# Fitting a minibinder to a DUF4160 protein

The target is a DUF4160 domain-containing protein from an unclassified Bifidobacterium: MTELFRVMGYSVFFSSQDMHHGVHVHVGKGRKRDLGKFILTKDGHASLAHNRGGLSDYEILKIQDAVEERYKKIVDRWSYQFGSDYHFDK

The starting design is a 91-residue minibinder: SEAERARRFNALVRRAKRQLRRLFKIAPGNPLLAFYQDKFERLDRRFQAMGPGQREEARATARRFRLQFQQFQQFRRRLLAEHRRQRRQNQ

Computed backbone of the complex, before any changes:
């Protein structure tokens, strides 16, 4: 698990199990590691894959914005951690 | 062309601002309106601050604005539908 940043007390991170998926991030808080997931798209957007944690619309938009503001940095860190042959699922 | 892309971007920004002004009148306390206003303003400022040597960054910023605007249209449609229902109930 690699924490990328925190926003509103939520952790946005990579899972160590992610090497076969397109670039994406998980949202967690404390011991809860699967509150939400965003897929980074080839067009520079962060697409909500799920919100199992029941975060509010406002929280989702704030996290989406934070991911998008860090888009290049996140893709570069994914490439470093999981390999330069990464792809985008969307 | 670059000039045509700038004209299209500026037109989209004006459209987003008009739509937001209208929505602030019908749902002034909705925190998502403030969020979209701030994000569109940030992307607009970023785009306008870019010089000739930053063409790819400007294109990427315009793309992000367009995608955010599409998401905003879905939210806007829901909010307008909710407003119409409330007006019908209050009559």

The site is largely helical and acidic. The target offers Tyr58 and Leu61 as nonpolar surface, polar Gln64, and the carboxylates of Asp57, Asp65, Glu68 and Glu69. Nearby lie Asp43 in a loop and His45 in a strand. The binder faces this site with helices 2 and 3.

All structures and binding outcomes here come from computation, and none is measured in a laboratory. Each design makes one edit to the current lead, the best design so far, and only improvements are carried forward.

## Polar contacts along the target helix

Is Q71L, in binder helix 3, worth making? Probably not; binding is predicted to fall sharply. Gln71 hydrogen-bonds to target Gln64, and with leucine the binder cannot be placed reliably. Leucine has no amide to offer, which suggests that this polar pairing matters.

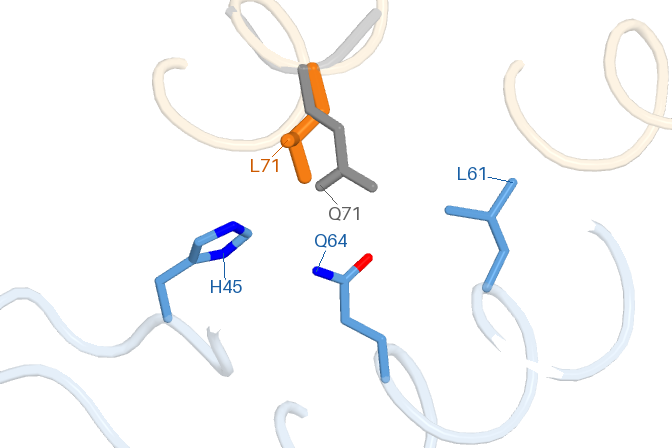
Q71L is laid onto the earlier pose by target His45, Leu61 and Gln64, with the old side chain gray, the new one orange and the target blue. Throughout, dashed lines are the polar contacts of just the one model drawn; some don't hold up in repeat predictions, and the text doesn't count them.

Compared with the current lead, does R64K in helix 3 improve binding? No, predicted binding declines. Arg64 hydrogen-bonds to the backbones of target Gly44 and Glu68 and rests against Glu68. Lysine engages only Gly44, and binder Lys39 stops packing against target Asp65. The charge is unchanged, so arginine's reach and broad guanidinium group probably count.

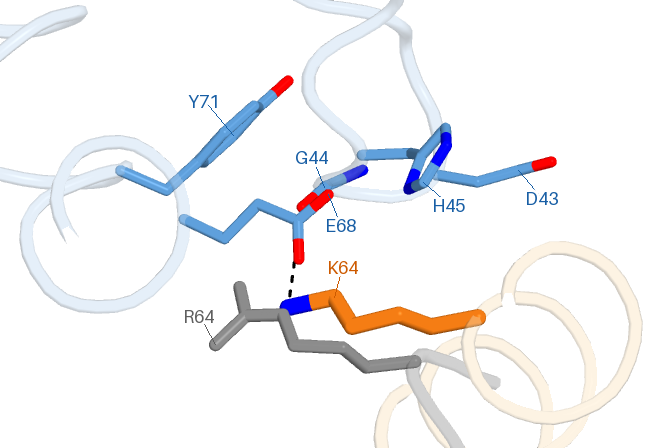
R64K is shown with target Asp43, Gly44, His45, Glu68 and Tyr71.

Does R42Y in helix 2 improve recognition of the target? No, modelled recognition is far worse. Arg42 forms salt bridges with target Asp65 and Glu69, whereas the tyrosine design has no dependable bound arrangement. A neutral ring presumably cannot replace a cation between these acids.

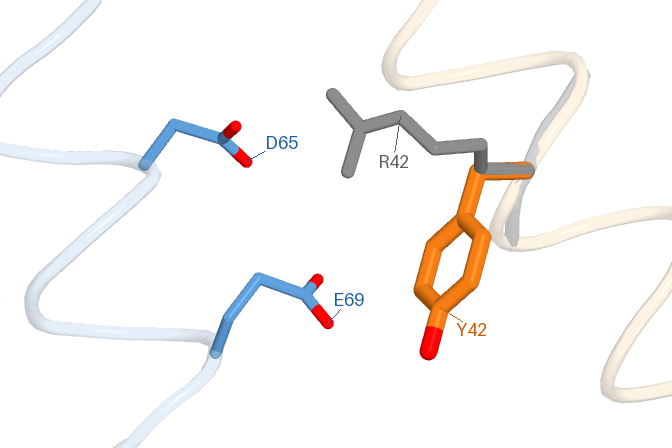
R42Y is overlaid on the earlier pose beside target Asp65 and Glu69.

## Helix 3 and the target's loop and strand

Is the binder worse after R63K? No, it is predicted to bind about the same. Arg63 only grazes target Asp43, while lysine settles against it and forms a salt bridge. The added pairing brings no clear gain, perhaps because water competes for these charges, and Arg63 stays.

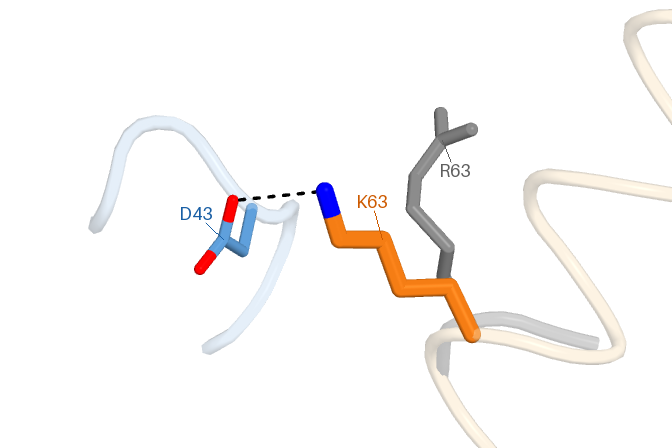
R63K appears next to target Asp43.

Would L67Y pay off? Probably not; weaker binding is expected. Leu67 lies against target Asp43 and His45, but tyrosine keeps only His45. Binder Lys39 and Arg42 lose their bridges to target Glu68 and Glu69, respectively, and Arg64 loses its bond to target Gly44. The larger ring may shift the neighboring contacts.

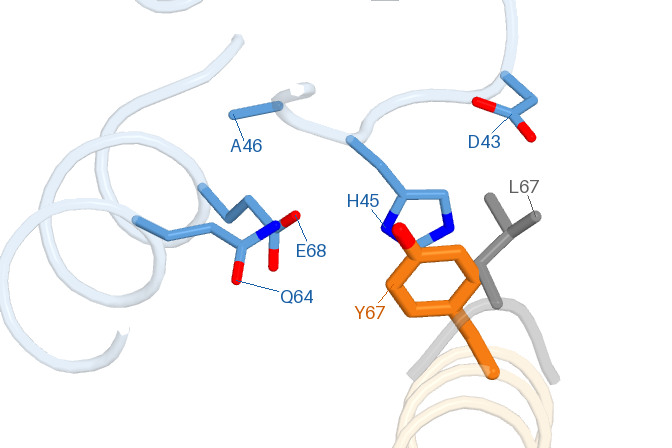
L67Y is drawn among target Asp43, His45, Ala46, Gln64 and Glu68.

Does the F75Y version bind better than the current lead? Yes, computed binding improves. Neither phenylalanine nor tyrosine at this helix 3 position holds a steady contact with the target, so the contacts do not explain the benefit of the added hydroxyl. F75Y joins the current lead.

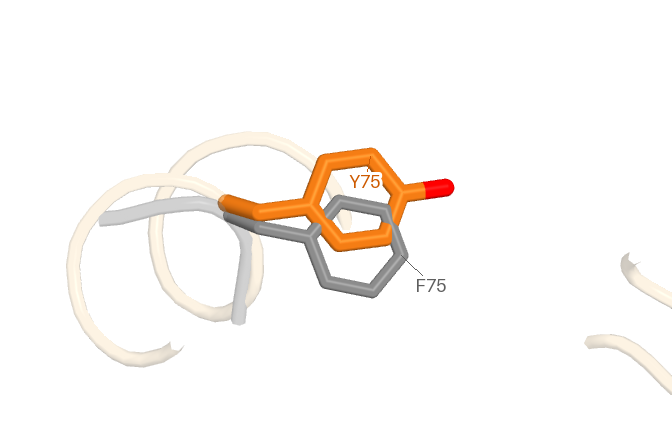
F75Y is shown with no target residue near enough to draw.

## The Tyr58 patch and the His45 side

Does L32P in helix 2 confer better recognition? No, predicted recognition is essentially unaffected. Leu32 touches target Asp57, Tyr58 and Leu61. Proline gives up Leu61, while binder Phe35 gains contact with Tyr58, possibly in compensation. Proline often disrupts helices, but tends to be tolerated near their beginnings.

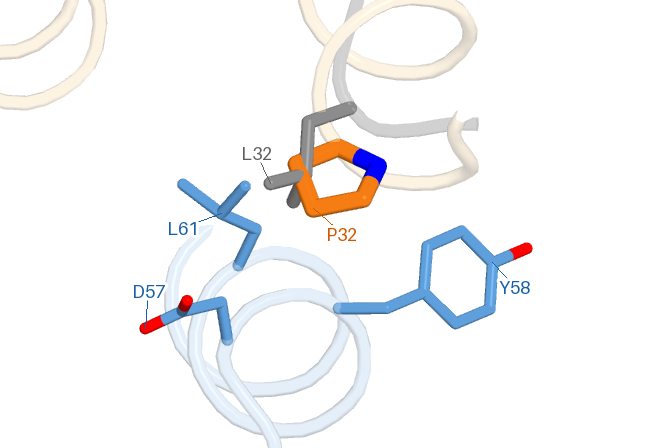
L32P is seen with target Asp57, Tyr58 and Leu61.

With Tyr75 in place, does L67Y make a worse binder? Yes, it is predicted to bind far worse. Leu67 now touches only target His45; tyrosine keeps that contact and adds packing and a hydrogen bond with Glu68. However, binder Lys39 switches from target Glu68 to Glu69, and Arg42 and Arg46 lose their bridges to Glu69. The disturbed charge network seems to outweigh the local gain.

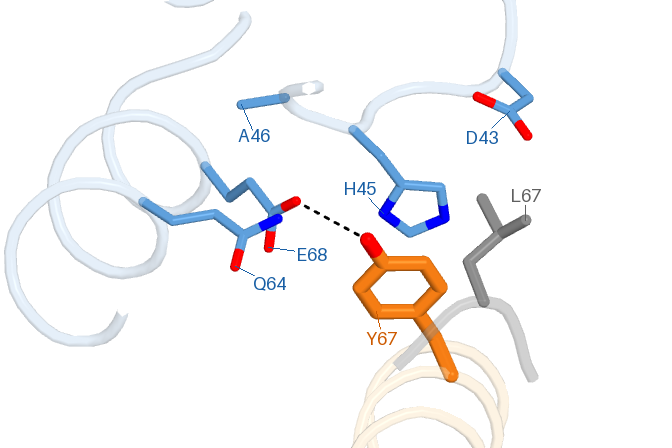
L67Y is shown near target Asp43, His45, Ala46, Gln64 and Glu68.

Is P31A in helix 2 worthwhile? Not for binding; no real change is expected. Alanine rests against target Tyr58 as proline does, suggesting that a small nonpolar surface is enough here.

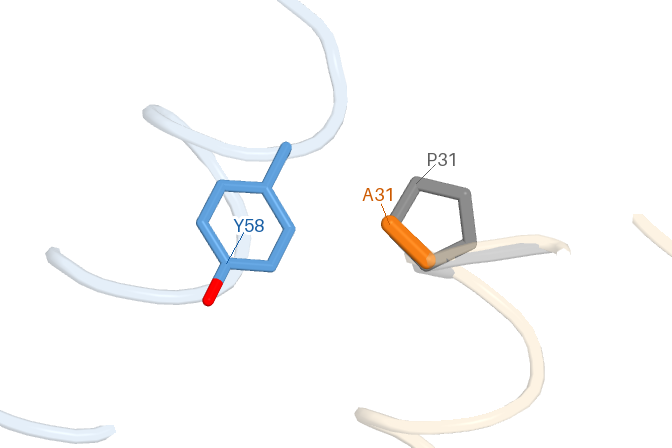
P31A appears beside target Tyr58.

Set against the current lead, does F35N bind more tightly? No, predicted binding drops steeply. From helix 2, Phe35 covers target Leu61, Lys62 and Asp65, and the asparagine design yields no trustworthy complex. A short polar amide probably cannot replace a broad ring lying across the carbon-rich parts of those side chains.

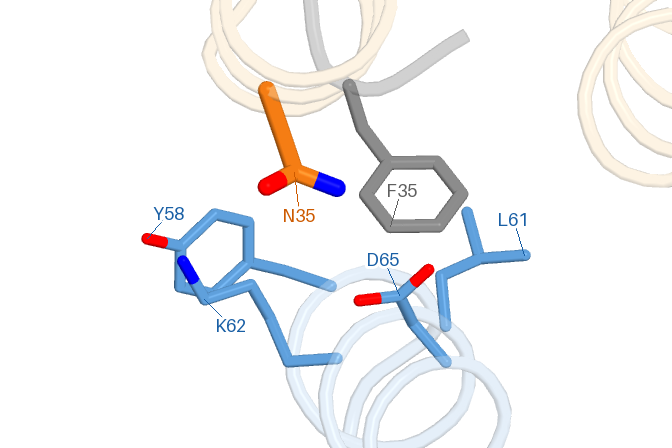
F35N is drawn with target Tyr58, Leu61, Lys62 and Asp65.

Does L67V help the binder recognize its target? No, modelled recognition stays about level. Valine preserves leucine's contact with target His45, so a smaller aliphatic group appears sufficient. The current lead keeps Leu67.

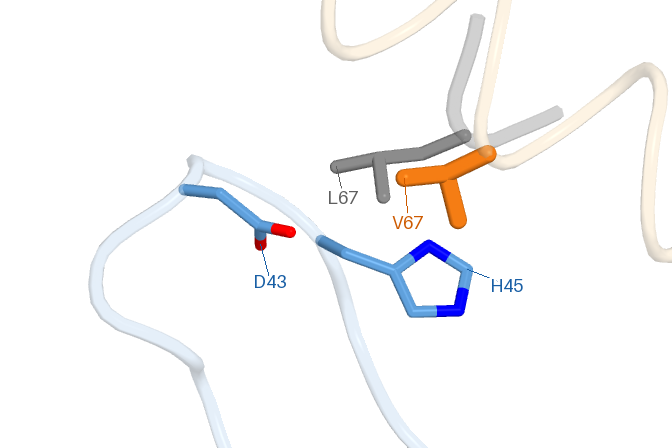
L67V is shown by target Asp43 and His45.

## Around the acidic residues

Does R46Y leave the binder worse off? Yes, computed binding is much weaker. Arg46, on helix 2, forms a salt bridge with target Glu69, and with tyrosine no convincing binding mode emerges. As at position 42, the lost positive charge is the likely cause.

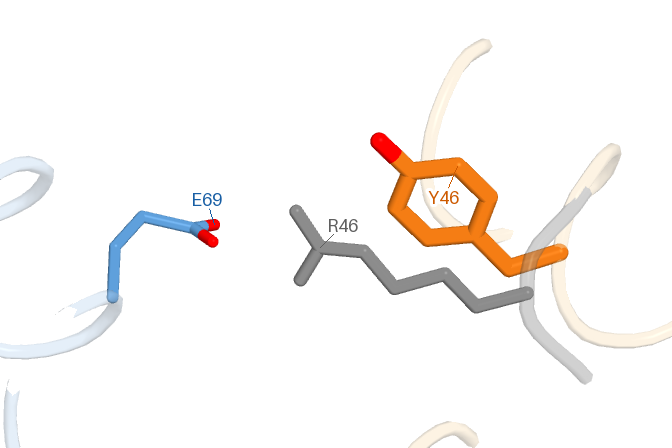
R46Y appears with target Glu69.

Is there anything to gain from R63Y in helix 3? Probably not; binding is predicted to fall. In the current lead Arg63 leans on target Asp43, and tyrosine does too, while binder Arg64 shifts its packing from target Glu68 to Gly44. Since lysine is tolerated, a flexible cation may suit this acidic loop better than a ring.

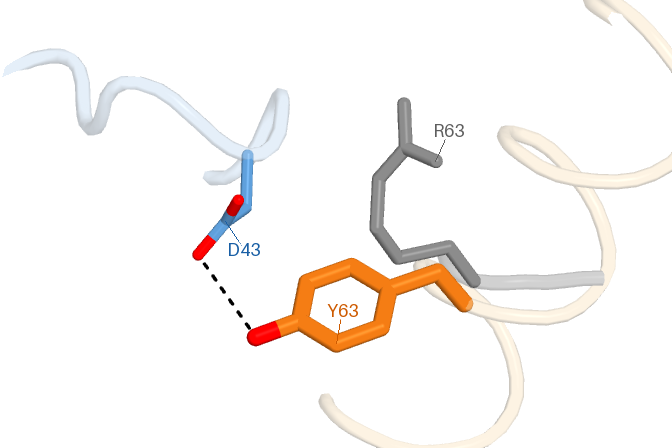
R63Y is seen beside target Asp43.

Does K39R in helix 2 improve on the current lead? No, predicted binding declines greatly. Arginine retains lysine's salt bridges to target Asp65 and Glu68 but packs against Gln64 instead of Asp65. Binder Ala60 and Arg64 gain contacts, yet Arg42 and Arg46 lose their bridges to target Glu69. Those losses also accompany L67Y in the Tyr75 background, which points to Glu69 as an important anchor.

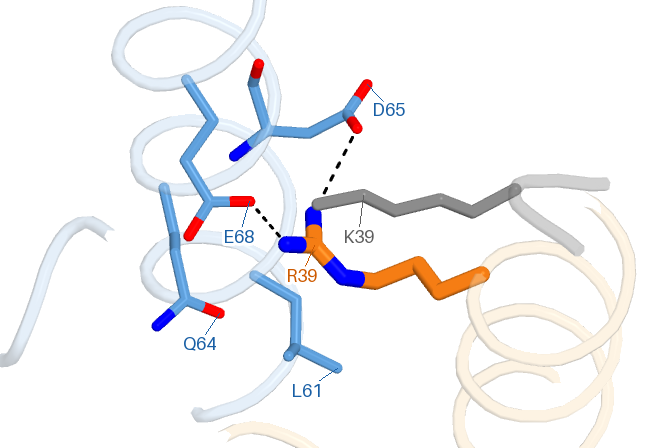
K39R is drawn with target Leu61, Gln64, Asp65 and Glu68.

## Helix 2 against the target helix

Does L32V confer improved recognition? Yes, recognition is predicted to improve. Valine keeps target Asp57 and Tyr58 and lets go of Leu61. Meanwhile binder Arg64 gains packing with target Gly44 and His45 and a salt bridge to Glu68. Proline also releases Leu61, without benefit, so the gain may reflect how the whole binder settles. L32V is carried forward with F75Y.

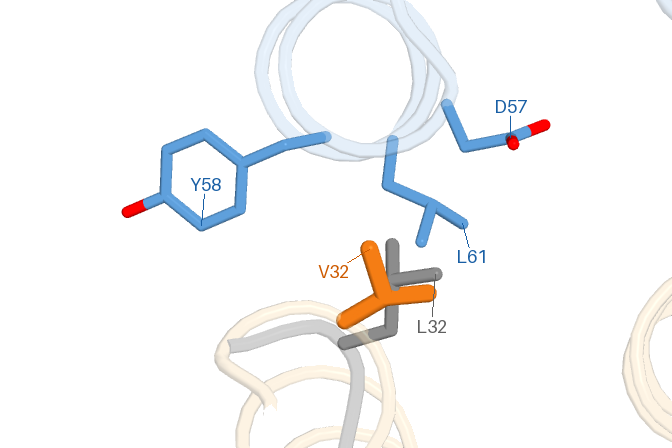
L32V is shown against target Asp57, Tyr58 and Leu61.

Is the binder poorer after K39H? Yes, it is expected to bind worse. Histidine still lies against target Asp65, but a hydrogen bond to it replaces lysine's salt bridges to Asp65 and Glu68. Elsewhere, binder Phe35 gains target Tyr58, Arg63 trades its bridge with target Asp43 for a backbone hydrogen bond, and Arg64 leaves target Gly44 and bridges to Asp65. A mostly neutral polar ring may fit this spot poorly.

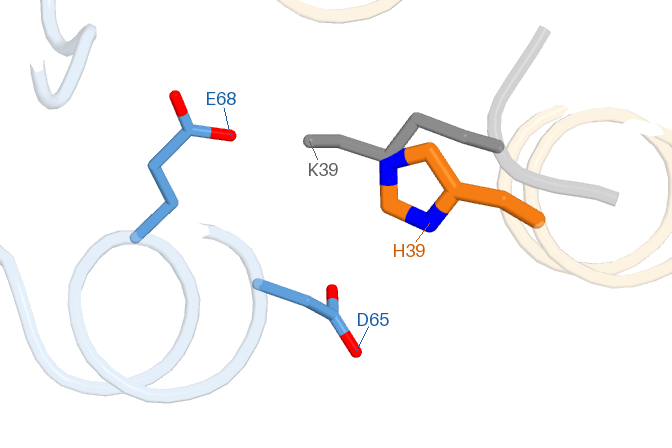
K39H appears with target Asp65 and Glu68.

Is K39I worth a try? Probably, yes; a gain in binding is predicted. Isoleucine gives up lysine's salt bridges and only brushes target Asp65, so position 39 need not be charged. Binder Phe35, Arg63 and Arg64 make the same shifts as with histidine, so these alone cannot explain the opposite outcomes. Perhaps an aliphatic group leaves Asp65 freer to pair with nearby arginines. K39I enters the current lead.

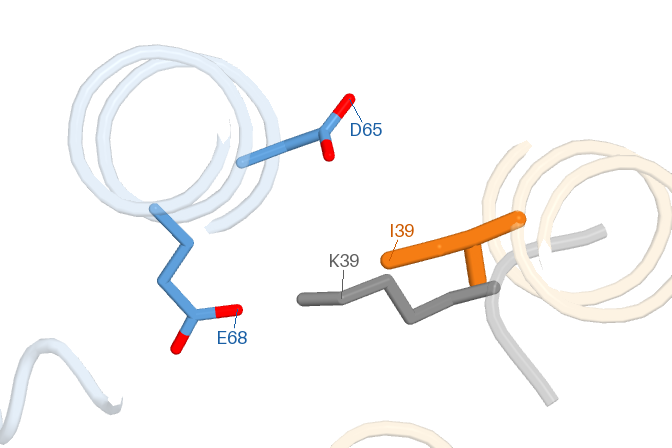
K39I is seen with target Asp65 and Glu68.

## Helix 3 near Glu68 and His45

Relative to the current lead, does R64I bind better? No, modelled binding is far weaker. Arg64 now bridges target Asp65, Glu68 and Glu69 and lies along the glutamates. With isoleucine the binder's placement becomes uncertain, plausibly because a short hydrocarbon can neither span nor neutralize this cluster.

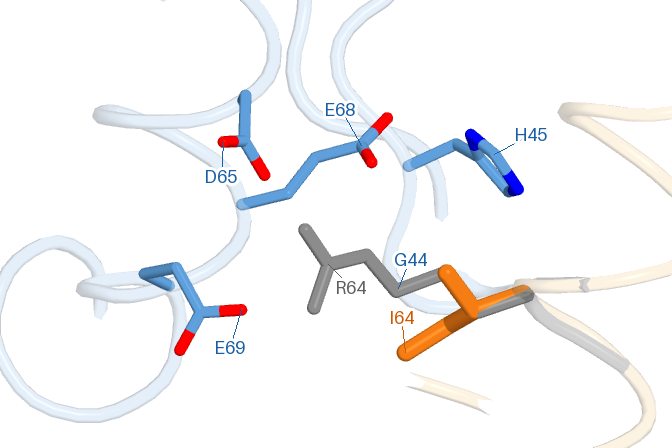
R64I is laid onto the earlier pose with target Gly44, His45, Asp65, Glu68 and Glu69.

Does L67H sharpen recognition of the target? No, predicted recognition worsens. Histidine touches target His45 just as leucine does. Binder Ile39 gains packing with target Asp65, and Arg63 loses its bond to the backbone of target Asp43. Taken with tyrosine and valine, this suggests that position 67 prefers aliphatic groups to rings.

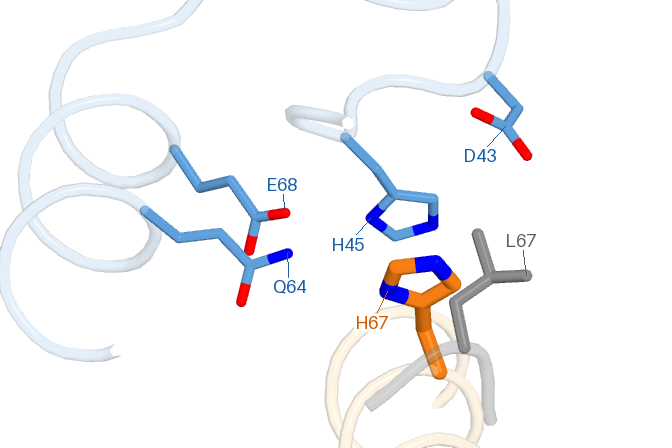
L67H is drawn among target Asp43, His45, Gln64 and Glu68.

## The whole interface

The best design combines L32V, K39I and F75Y, has a confidently modelled interface, and is predicted to bind far better than the start: SEAERARRFNALVRRAKRQLRRLFKIAPGNPVLAFYQDIFERLDRRFQAMGPGQREEARATARRFRLQFQQFQQYRRRLLAEHRRQRRQNQ

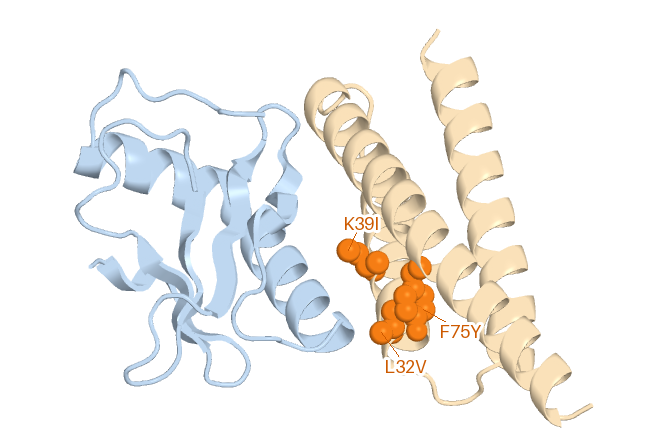
The final complex shows the target in pale blue and the binder in pale orange, with the side chains changed by L32V, K39I and F75Y as orange spheres.

The predictions favor a binder that meets the target's Asp65, Glu68 and Glu69 with arginines at positions 42, 46 and 64. Beside these, they favor nonpolar cover for target Tyr58 and Leu61, supplied by the ring of Phe35 together with Tyr36, a small residue at 31 and Val32, which reaches Leu61 in the final complex. Target Gln64 appears to want a polar partner in Gln71. Binder Gln68 also bonds to Gln64 and Glu68, and Arg78 pairs with target Asp57, though no edit tests either position.

Around this core, the predictions favor isoleucine at binder position 39, arginine or lysine at 63, leucine or valine at 67, and tyrosine at 75. They count against tyrosine at 63, rings at 67, arginine or histidine at 39, and edits that add a local contact while pulling the binder's arginines away from target Glu69.